# Antibody substitutions at the surface of a Burkholderiales ATPase

The target was an ATPase with chaperone activity from Burkholderiales, possibly a single domain of it.

Target sequence: MADSQIDVPPSFVALYLPPGRLKPTLPREALIARHEFCEDLANLLVETARETIFRLGIAEIDVLERCERGLHLGDPPPVSREEGRWVVRRLAELMGWEDPGPLPVGGRTDEAAAGDLPRTPG

Starting antibody Fv, numbered sequentially along each chain: VH: QVQLVQSGAEVKKPGSSVKVSCKASGYTSSRSFTHWVRQAPGQGLEWMGIIRINSGSTYYNQRFKGRVTITADESTSTAYMELSSLRSEDTAVYYCARHTVDDPDKEYWGQGTLVTVSS VL: DIVMTQTPLSLSVTPGQPASISCRSSQSLVDLDGEILLHWYLQKPGQSPQLLIYKASNRQSGVPDRFSGSGSGTDFTLKISRVEAEDVGVYYCMQKKQVPPTFGQGTKLEIK

The predicted pose of the binder on its target:
């Protein structure tokens, strides 16, 4: 039963739910798949983040920013910018680190400007 | 200015444990890291592990897995390194080194603590 | 672990002459941001190690300009343009590209 029951956190659903829309821009199966992928990325980054903070001796926020940049180095990148930010916010939660917050405002950022996303249930 | 003072030399028997202290004075930011490095007589430097002072989080060199424990007391700005199950090849000078998150390339080193392991 | 190999292991230099110490890593020390995570330490006789050069080429505060570091990737060099008596000691390269940080074997510099 638990393995067949998929909860997508409201914070992740919001990535695909434009302001004023009632339905996400992805079908449910695709939304579940993207959330699982991003959750897996956050978990895979735990050891990387732990190693990076100790090898560089820098602040947690700086480690999260480095991880976020790394998520976008692929061609094509495996995640959107919004998904990448969700991943590192989830990573911060997994690490017990301070939340880095939503994407910075820098032009057309309607999704980011919609306010803070709720944290995933935890 | 900033000074790291380590505990005094120790003579230990094989199979016992040693705990070395490293107290910082003059500058005590808890947003800092303390490393432990050792040097066997006539040998090079070997990194043992690190602690983030404000969180107590640690990372160890796997060569010492299960034998090294690093702790800190934020209120006294003191880090500790405990090495258990001592062997003769653990005879070395043990150093602490500290830096802040804002200037990780400005390091302060303790004077070193000689630990001699002999029967 | 990244293996750091220094050459020579011992160096005897006439005062006022240059010295050059080589360090080779088993893997590139350049990180994703283009930083070179190679550092040089000097341990003078009877003293603790001290950071001399950070990130391959940056002199630590108080280090004379006769010291210079260069290199990228896997091959690095520390040069002393004119060796002075106070430069005696053991020089170590060290990498922070991976945990654990690892040191070269050391190069002992003596005055002839």
């Amino acid at each position: 039963m638990a393995d067949s029951q998929i909860d997508v956190p409201p914070s992740f659903v919001a990535l695909y739910l434009p302001p004023g829309r009632l339905k996400p821009t992805l079908p449910r199966e695709a939304l579940i798949a993207r959330h699982e992928f991003c959750e897996d990325l956050a978990n895979l980054l735990v050891e990387t983040a732990r190693e990076t903070i100790f090898r560089l001796g820098i602040a947690e926020i700086d480690v999260l920013e480095r991880c976020e940049r790394g998520l976008h180095l692929g061609d094509p990148p495996p995640v959107s910018r919004e998904e990448g930010r969700w991943v590192v916010r989830r990573l911060a939660e997994l690490m017990g680190w301070e939340d880095p917050g939503p994407l910075p405002v820098g032009g057309r950022t309607d999704e980011a400007a919609a306010g803070d996303l709720p944290r995933t249930p935890g | 200015q900033v000074q790291l003072v380590q505990s005094g030399a120790e003579v230990k028997k094989p199979g016992s444990s040693v705990k070395v202290s490293c107290k910082a004075s003059g500058y005590t930011s808890s947003r800092s890291f303390t490393h432990w490095v050792r040097q066997a007589p006539g040998q090079g430097l070997e990194w043992m592990g690190i602690i983030r002072i404000n969180s107590g989080s640690t990372y160890y060199n796997q060569r010492f897995k299960g034998r090294v424990t690093i702790t800190a007391d934020e209120s006294t700005s003191t880090a500790y390194m405990e090495l258990s199950s001592l062997r003769s090849e653990d005879t070395a000078v043990y150093y602490c080194a500290r830096h802040t998150v804002d200037d990780p390339d400005k390091e302060y080193w303790g004077q070193g603590t000689l630990v001699t392991v002999s029967s | 672990d990244i293996v750091m190999t220094q050459t020579p292991l011992s160096l005897s230099v006439t005062p006022g002459q240059p010295a050059s110490i080589s360090c080779r890593s088993s893997q590139s020390l350049v990180d994703l941001d283009g930083e070179i995570l190679l550092h040089w330490y000097l341990q003078k006789p009877g003293q603790s190690p001290q950071l001399l050069i950070y990130k391959a080429s940056n002199r630590q505060s108080g280090v004379p300009d006769r010291f210079s570091g260069s290199g990228s990737g896997t091959d690095f060099t520390l040069k002393i343009s004119r060796v002075e008596a106070e430069d005696v000691g053991v020089y170590y390269c060290m990498q922070k590209k991976q945990v654990p940080p690892t040191f070269g074997q050391g190069t002992k510099l003596e005055i002839k």

All structures were predicted, and effects on binding were computed from their interfaces rather than measured.

## Heavy CDR1, light CDR1 and the CDR3 loops

The first mutant changed heavy Arg31 to Glu and light Pro100 to His. The arginine had only grazed target Ala59, and the proline had no steady contact with the target.

Computed binding went up, and this mutant replaced the start as the reference, the design on which further substitutions were made. Neither new residue held a contact, although light Asp33 now packed against target Arg66. The contacts did not clearly explain the gain.

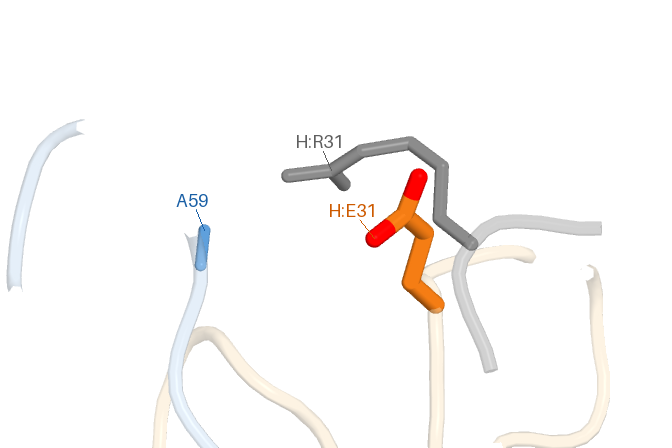
Heavy Arg31 to Glu near target Ala59, with the old side chain gray, the new one orange and target residues blue. In every panel, a dashed line is a polar contact in that particular model; the discussion ignores those that don't recur across predictions.

Next came heavy Pro104 to Gly with light Val99 to Leu, one in each CDR3. The proline had rested on target Ile58, and the valine on target Arg55.

The mutant scored below the reference. The leucine reached target Glu51 as well as Arg55, but the glycine made no lasting contact. Lost packing and a more flexible loop may have been costly, though the leucine could also have contributed.

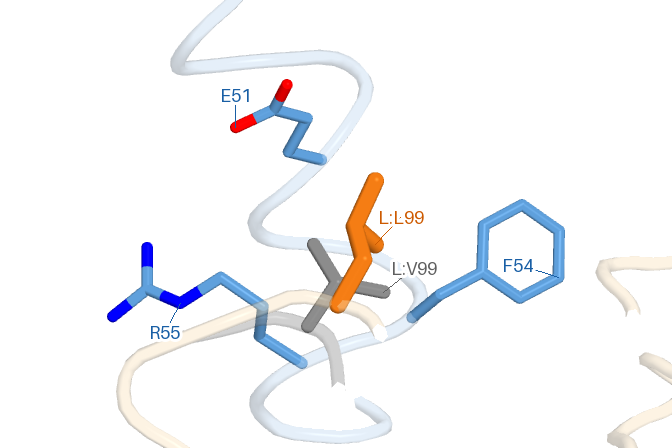
Light Val99 to Leu beside target Glu51, Phe54 and Arg55.

Heavy Val101 to Met was paired with light Asp33 to Asn. The CDR3 valine had lain against target Ile58, while the CDR1 aspartate formed salt bridges with target Arg66 and Arg69.

This pair was predicted to diminish binding. Methionine covered target Ile58 and Ala59, and asparagine touched target Arg66 and hydrogen-bonded to Arg69. Removing a negative charge beside these arginines was a plausible cause, even though light Glu35 took up a salt bridge with target Arg66.

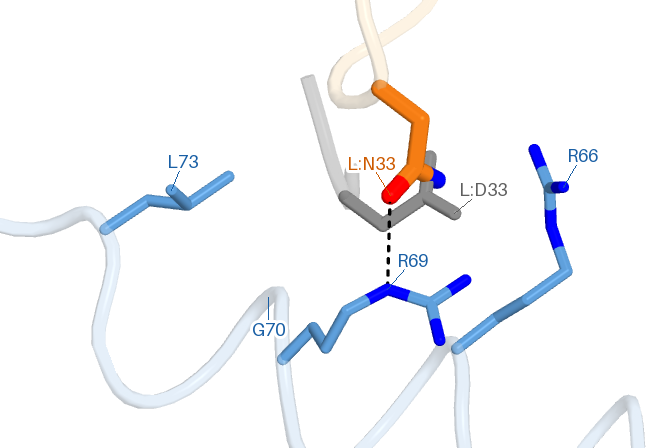
Light Asp33 to Asn with target Arg66, Arg69, Gly70 and Leu73.

## The surface around target Phe54 and Arg55

Another mutant combined heavy Phe33 to Val with heavy Arg52 to Leu. The CDR1 ring had spanned target Ile53, Phe54 and Gly57, and the CDR2 arginine had a salt bridge to target Glu60.

It was a poorer predicted binder. Valine reached only target Gly57, while leucine settled against target Ile53 and Phe54. That nonpolar contact apparently could not make up for losing both the ring and the charge pair.

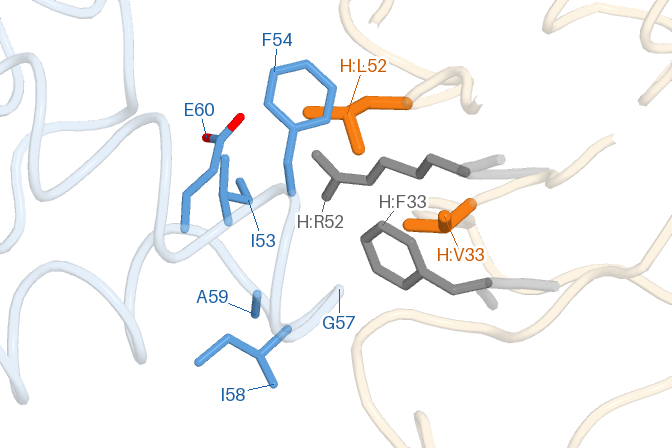
Heavy Phe33 to Val and heavy Arg52 to Leu among target Ile53, Phe54, Gly57 and Glu60.

Heavy Arg52 to Asp was tried with light Lys96 to Arg. In the reference, heavy Arg52 paired with target Glu60, and light Lys96, in CDR3, made a backbone hydrogen bond with target Arg55.

Computed binding went down sharply. Light Arg96 hydrogen-bonded to the backbone of target Phe54 and Arg55, but the aspartate merely brushed target Phe54. Trading a salt bridge for a negative charge near an acidic partner was the likeliest cause, though it was not tested alone.

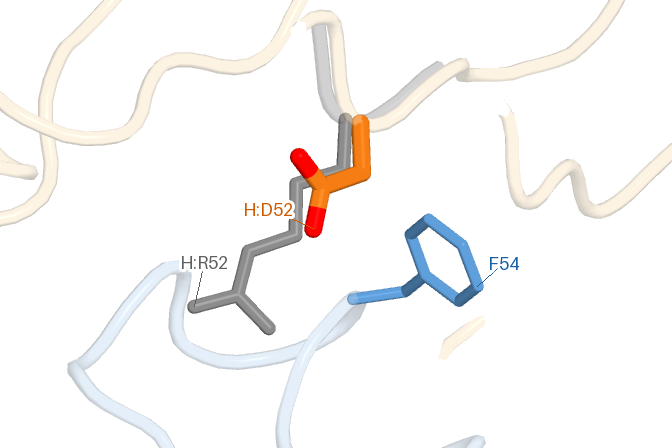
Heavy Arg52 to Asp by target Phe54, with the old binder overlaid on the new pose.

Light Leu32 to Ser was then combined with light Val99 to Lys. The CDR1 leucine had contacted target Cys67, and the valine target Arg55.

The result scored below the reference. Serine found no steady partner, and lysine lay against target Glu51 without forming a salt bridge. Either lost contact could have mattered, as could the added positive charge near target Arg55.

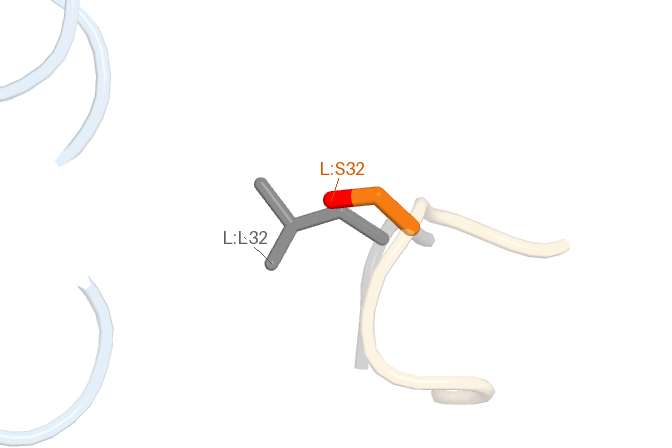
Light Leu32 to Ser, with the old binder overlaid on the new pose and no target residue close enough to draw.

The next mutant carried heavy Ile50 to Pro, in CDR2, and light Leu37 to Arg, in CDR1. The isoleucine had packed against target Phe54, and the leucine against target Leu56.

Together they were predicted to boost binding, and both entered the reference. Each new residue kept its predecessor's packing, although the arginine sat near the like charges of target Arg55 and Arg66. Heavy Tyr59 gained hydrogen bonds to target Glu47 and Glu51 and contact with target Arg50, so the benefit may have come indirectly, from a better-seated tyrosine.

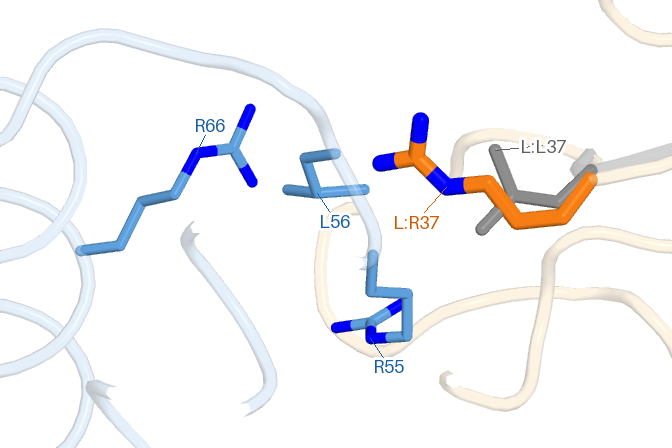
Light Leu37 to Arg near target Arg55, Leu56 and Arg66, with the old binder overlaid on the new pose.

## Aromatic positions of the heavy chain

Heavy Tyr59 to Ala was made alongside heavy Val101 to Tyr. Besides its hydrogen bonds, the CDR2 tyrosine had lain across target Arg50, Glu51 and Phe54. The valine had touched target Ile58 and Ala59.

This mutant was a far poorer predicted binder. Heavy Tyr101 kept the valine's partners, whereas alanine retained only target Phe54. The loss of the ring and hydroxyl of heavy Tyr59 probably dominated.

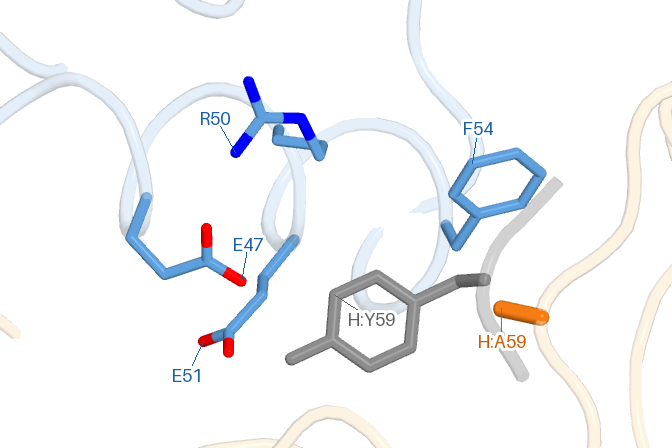
Heavy Tyr59 to Ala facing target Glu47, Arg50, Glu51 and Phe54.

Heavy Phe33 to Trp, on its own, enlarged the ring that covered target Ile53, Phe54 and Gly57.

It scored far below the reference. Tryptophan kept those contacts and added a hydrogen bond to the backbone of target Gly57, but heavy Tyr59 lost its hold on target Glu47 and Arg50. The extra bulk may have disturbed the fit nearby.

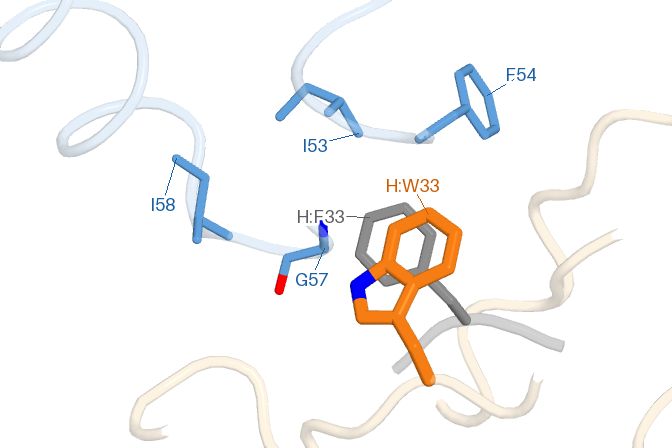
Heavy Phe33 to Trp against target Ile53, Phe54, Gly57 and Ile58.

## The rim at light CDR1 and heavy CDR2

Light Leu32 to Ser was now tried alone. In this reference, the leucine had no consistent contact with the target.

Computed binding went up, and the mutant became the reference. Serine made no steady contact either, so the contacts offered no explanation, though a small polar residue may suit an exposed site. The result suggested that light Lys99 had hurt the earlier pair, but the background had also changed.

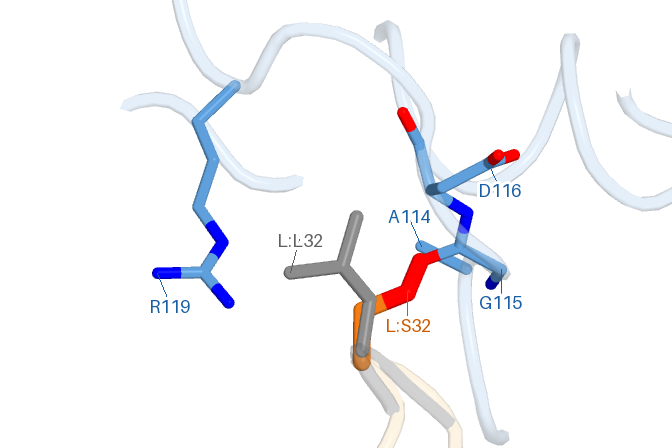
Light Leu32 to Ser with target Ala114, Gly115, Asp116 and Arg119, the old binder overlaid on the new pose.

Heavy Thr58 to Glu replaced a CDR2 residue that only skimmed target Arg50 and Phe54.

The substitution was predicted to diminish binding greatly. Glutamate pressed more closely on both residues, without a salt bridge, and heavy Tyr59 lost its hydrogen bond to target Glu51. A longer side chain may have crowded this edge.

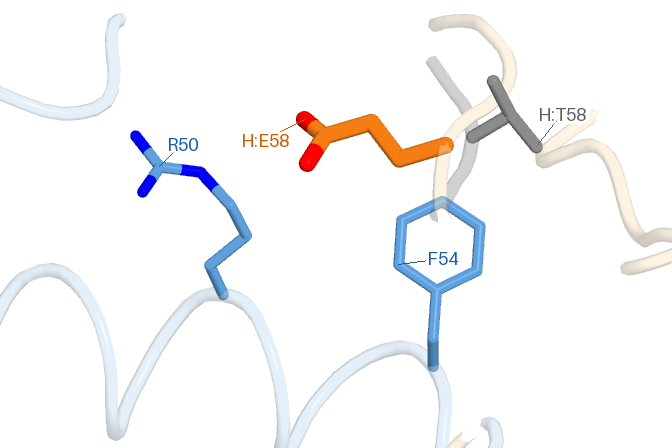
Heavy Thr58 to Glu beside target Arg50 and Phe54.

One position away, heavy Ser57 to Asp altered a residue in faint contact with target Phe54.

Computed binding was essentially unchanged, and the reference was kept. Aspartate packed against target Phe54, and heavy Tyr59 again lost its bond to target Glu51. That loss alone was therefore unlikely to explain the large drop with heavy Glu58.

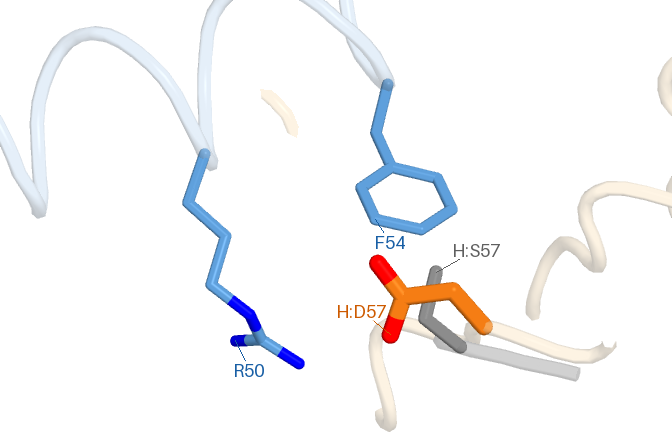
Heavy Ser57 to Asp beside target Arg50 and Phe54.

Heavy Thr58 to Tyr was combined with light Ser32 to Arg. The threonine had lightly touched target Arg50 and Phe54, while the serine had no regular partner.

The mutant scored far below the reference. It could not be placed reliably on the target, so its contacts were unknown. The outcome fitted a limit on size at heavy position 58, but the arginine might also have been responsible.

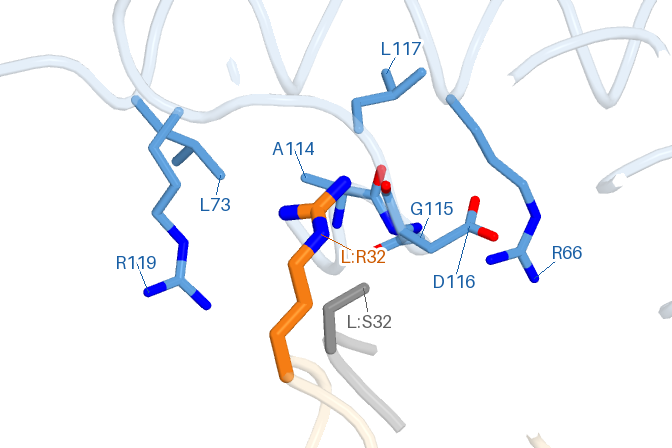
Light Ser32 to Arg, overlaid on the reference pose, near target Arg66, Leu73, Asp116 and Arg119.

## The CDR1 loops around target Leu56 and Gly57

Light Arg37 to Asp reversed the charge of a residue that rested on target Leu56, close to target Arg55 and Arg66.

Computed binding went down. The aspartate formed a salt bridge with target Arg55, and light Asp31 and Asp33 gained bridges to target Arg66 and Arg69, respectively. However, the contact with target Leu56 vanished, as did that between heavy Arg52 and target Phe54. Packing seemed to matter more here than matching charges.

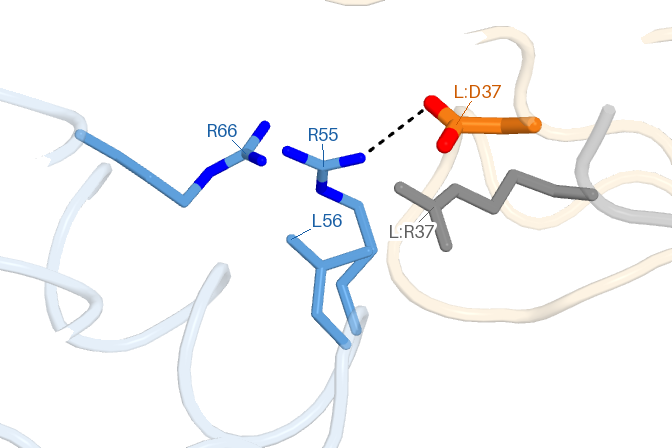
Light Arg37 to Asp among target Arg55, Leu56 and Arg66.

Heavy Phe33 to Ile came with light Asp33 to Asn. The ring had covered target Ile53, Phe54 and Gly57, and the aspartate had paired with target Arg66.

This was a poorer predicted binder. Isoleucine fell short of target Ile53, asparagine scarcely met target Arg66, and light Arg37 slipped off target Leu56. Reduced packing and the missing salt bridge could both have contributed.

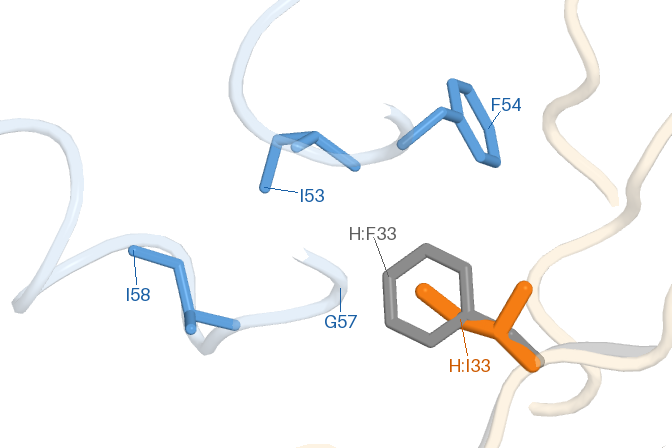
Heavy Phe33 to Ile with target Ile53, Phe54, Gly57 and Ile58.

Light Ser32 to Ile was joined by light Arg37 to Leu. The serine had lacked a steady contact, and the arginine had lain on target Leu56 near positive charges.

The pair scored below the reference. Leucine kept the packing, isoleucine grazed target Arg66, Gly70 and Leu73, and nearby light-chain acids gained salt bridges. These contacts did not explain the decline, although it agreed with a preference for serine over a larger nonpolar residue at light position 32.

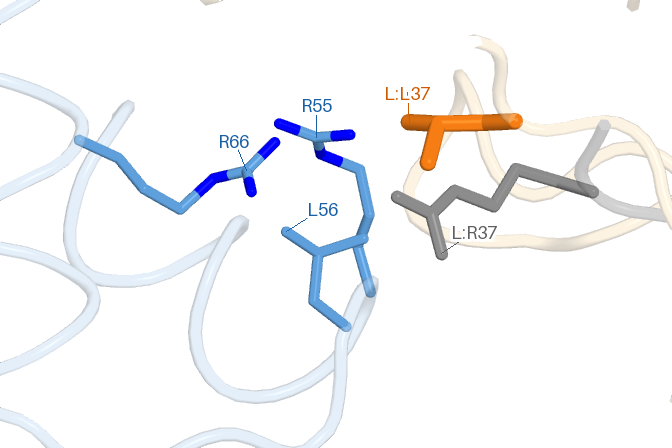
Light Arg37 to Leu among target Arg55, Leu56 and Arg66.

## The whole interface

The best design in the series carried heavy Arg31 to Glu, heavy Ile50 to Pro, light Leu32 to Ser, light Leu37 to Arg and light Pro100 to His. It was a far better predicted binder than the start, with a confidently modelled interface. Of these substitutions, only the serine was tested alone.

Final sequence: VH: QVQLVQSGAEVKKPGSSVKVSCKASGYTSSESFTHWVRQAPGQGLEWMGPIRINSGSTYYNQRFKGRVTITADESTSTAYMELSSLRSEDTAVYYCARHTVDDPDKEYWGQGTLVTVSS VL: DIVMTQTPLSLSVTPGQPASISCRSSQSLVDSDGEIRLHWYLQKPGQSPQLLIYKASNRQSGVPDRFSGSGSGTDFTLKISRVEAEDVGVYYCMQKKQVHPTFGQGTKLEIK

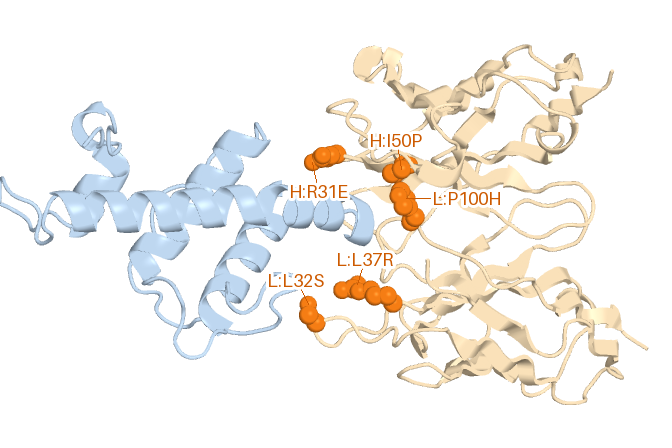
The final complex, with the target pale blue, the binder pale orange and side chains that differ from the start as orange spheres.

The predictions favored a binder that packed closely over target Ile53 to Ala59. On the heavy chain, that meant phenylalanine at position 33 and tyrosine at 59, which also hydrogen-bonded to target Glu47 and Glu51, supported by the compact nonpolar heavy Pro50 and Val101. Salt bridges flanked this patch, from heavy Arg52 to target Glu60 and from light Asp33 to target Arg66, though their value was inferred from paired substitutions. On the light chain, the models preferred a small polar residue at 32, valine at 99, and a side chain at 37 long enough to reach target Leu56, with arginine in the best combination.

The predictions argued against tryptophan at heavy 33, larger residues at heavy 58 and aspartate at light 37. With less certainty, they also disfavored shrinking either aromatic residue or removing the flanking charges. An added hydrogen bond or salt bridge did not raise computed binding when established packing was lost with it.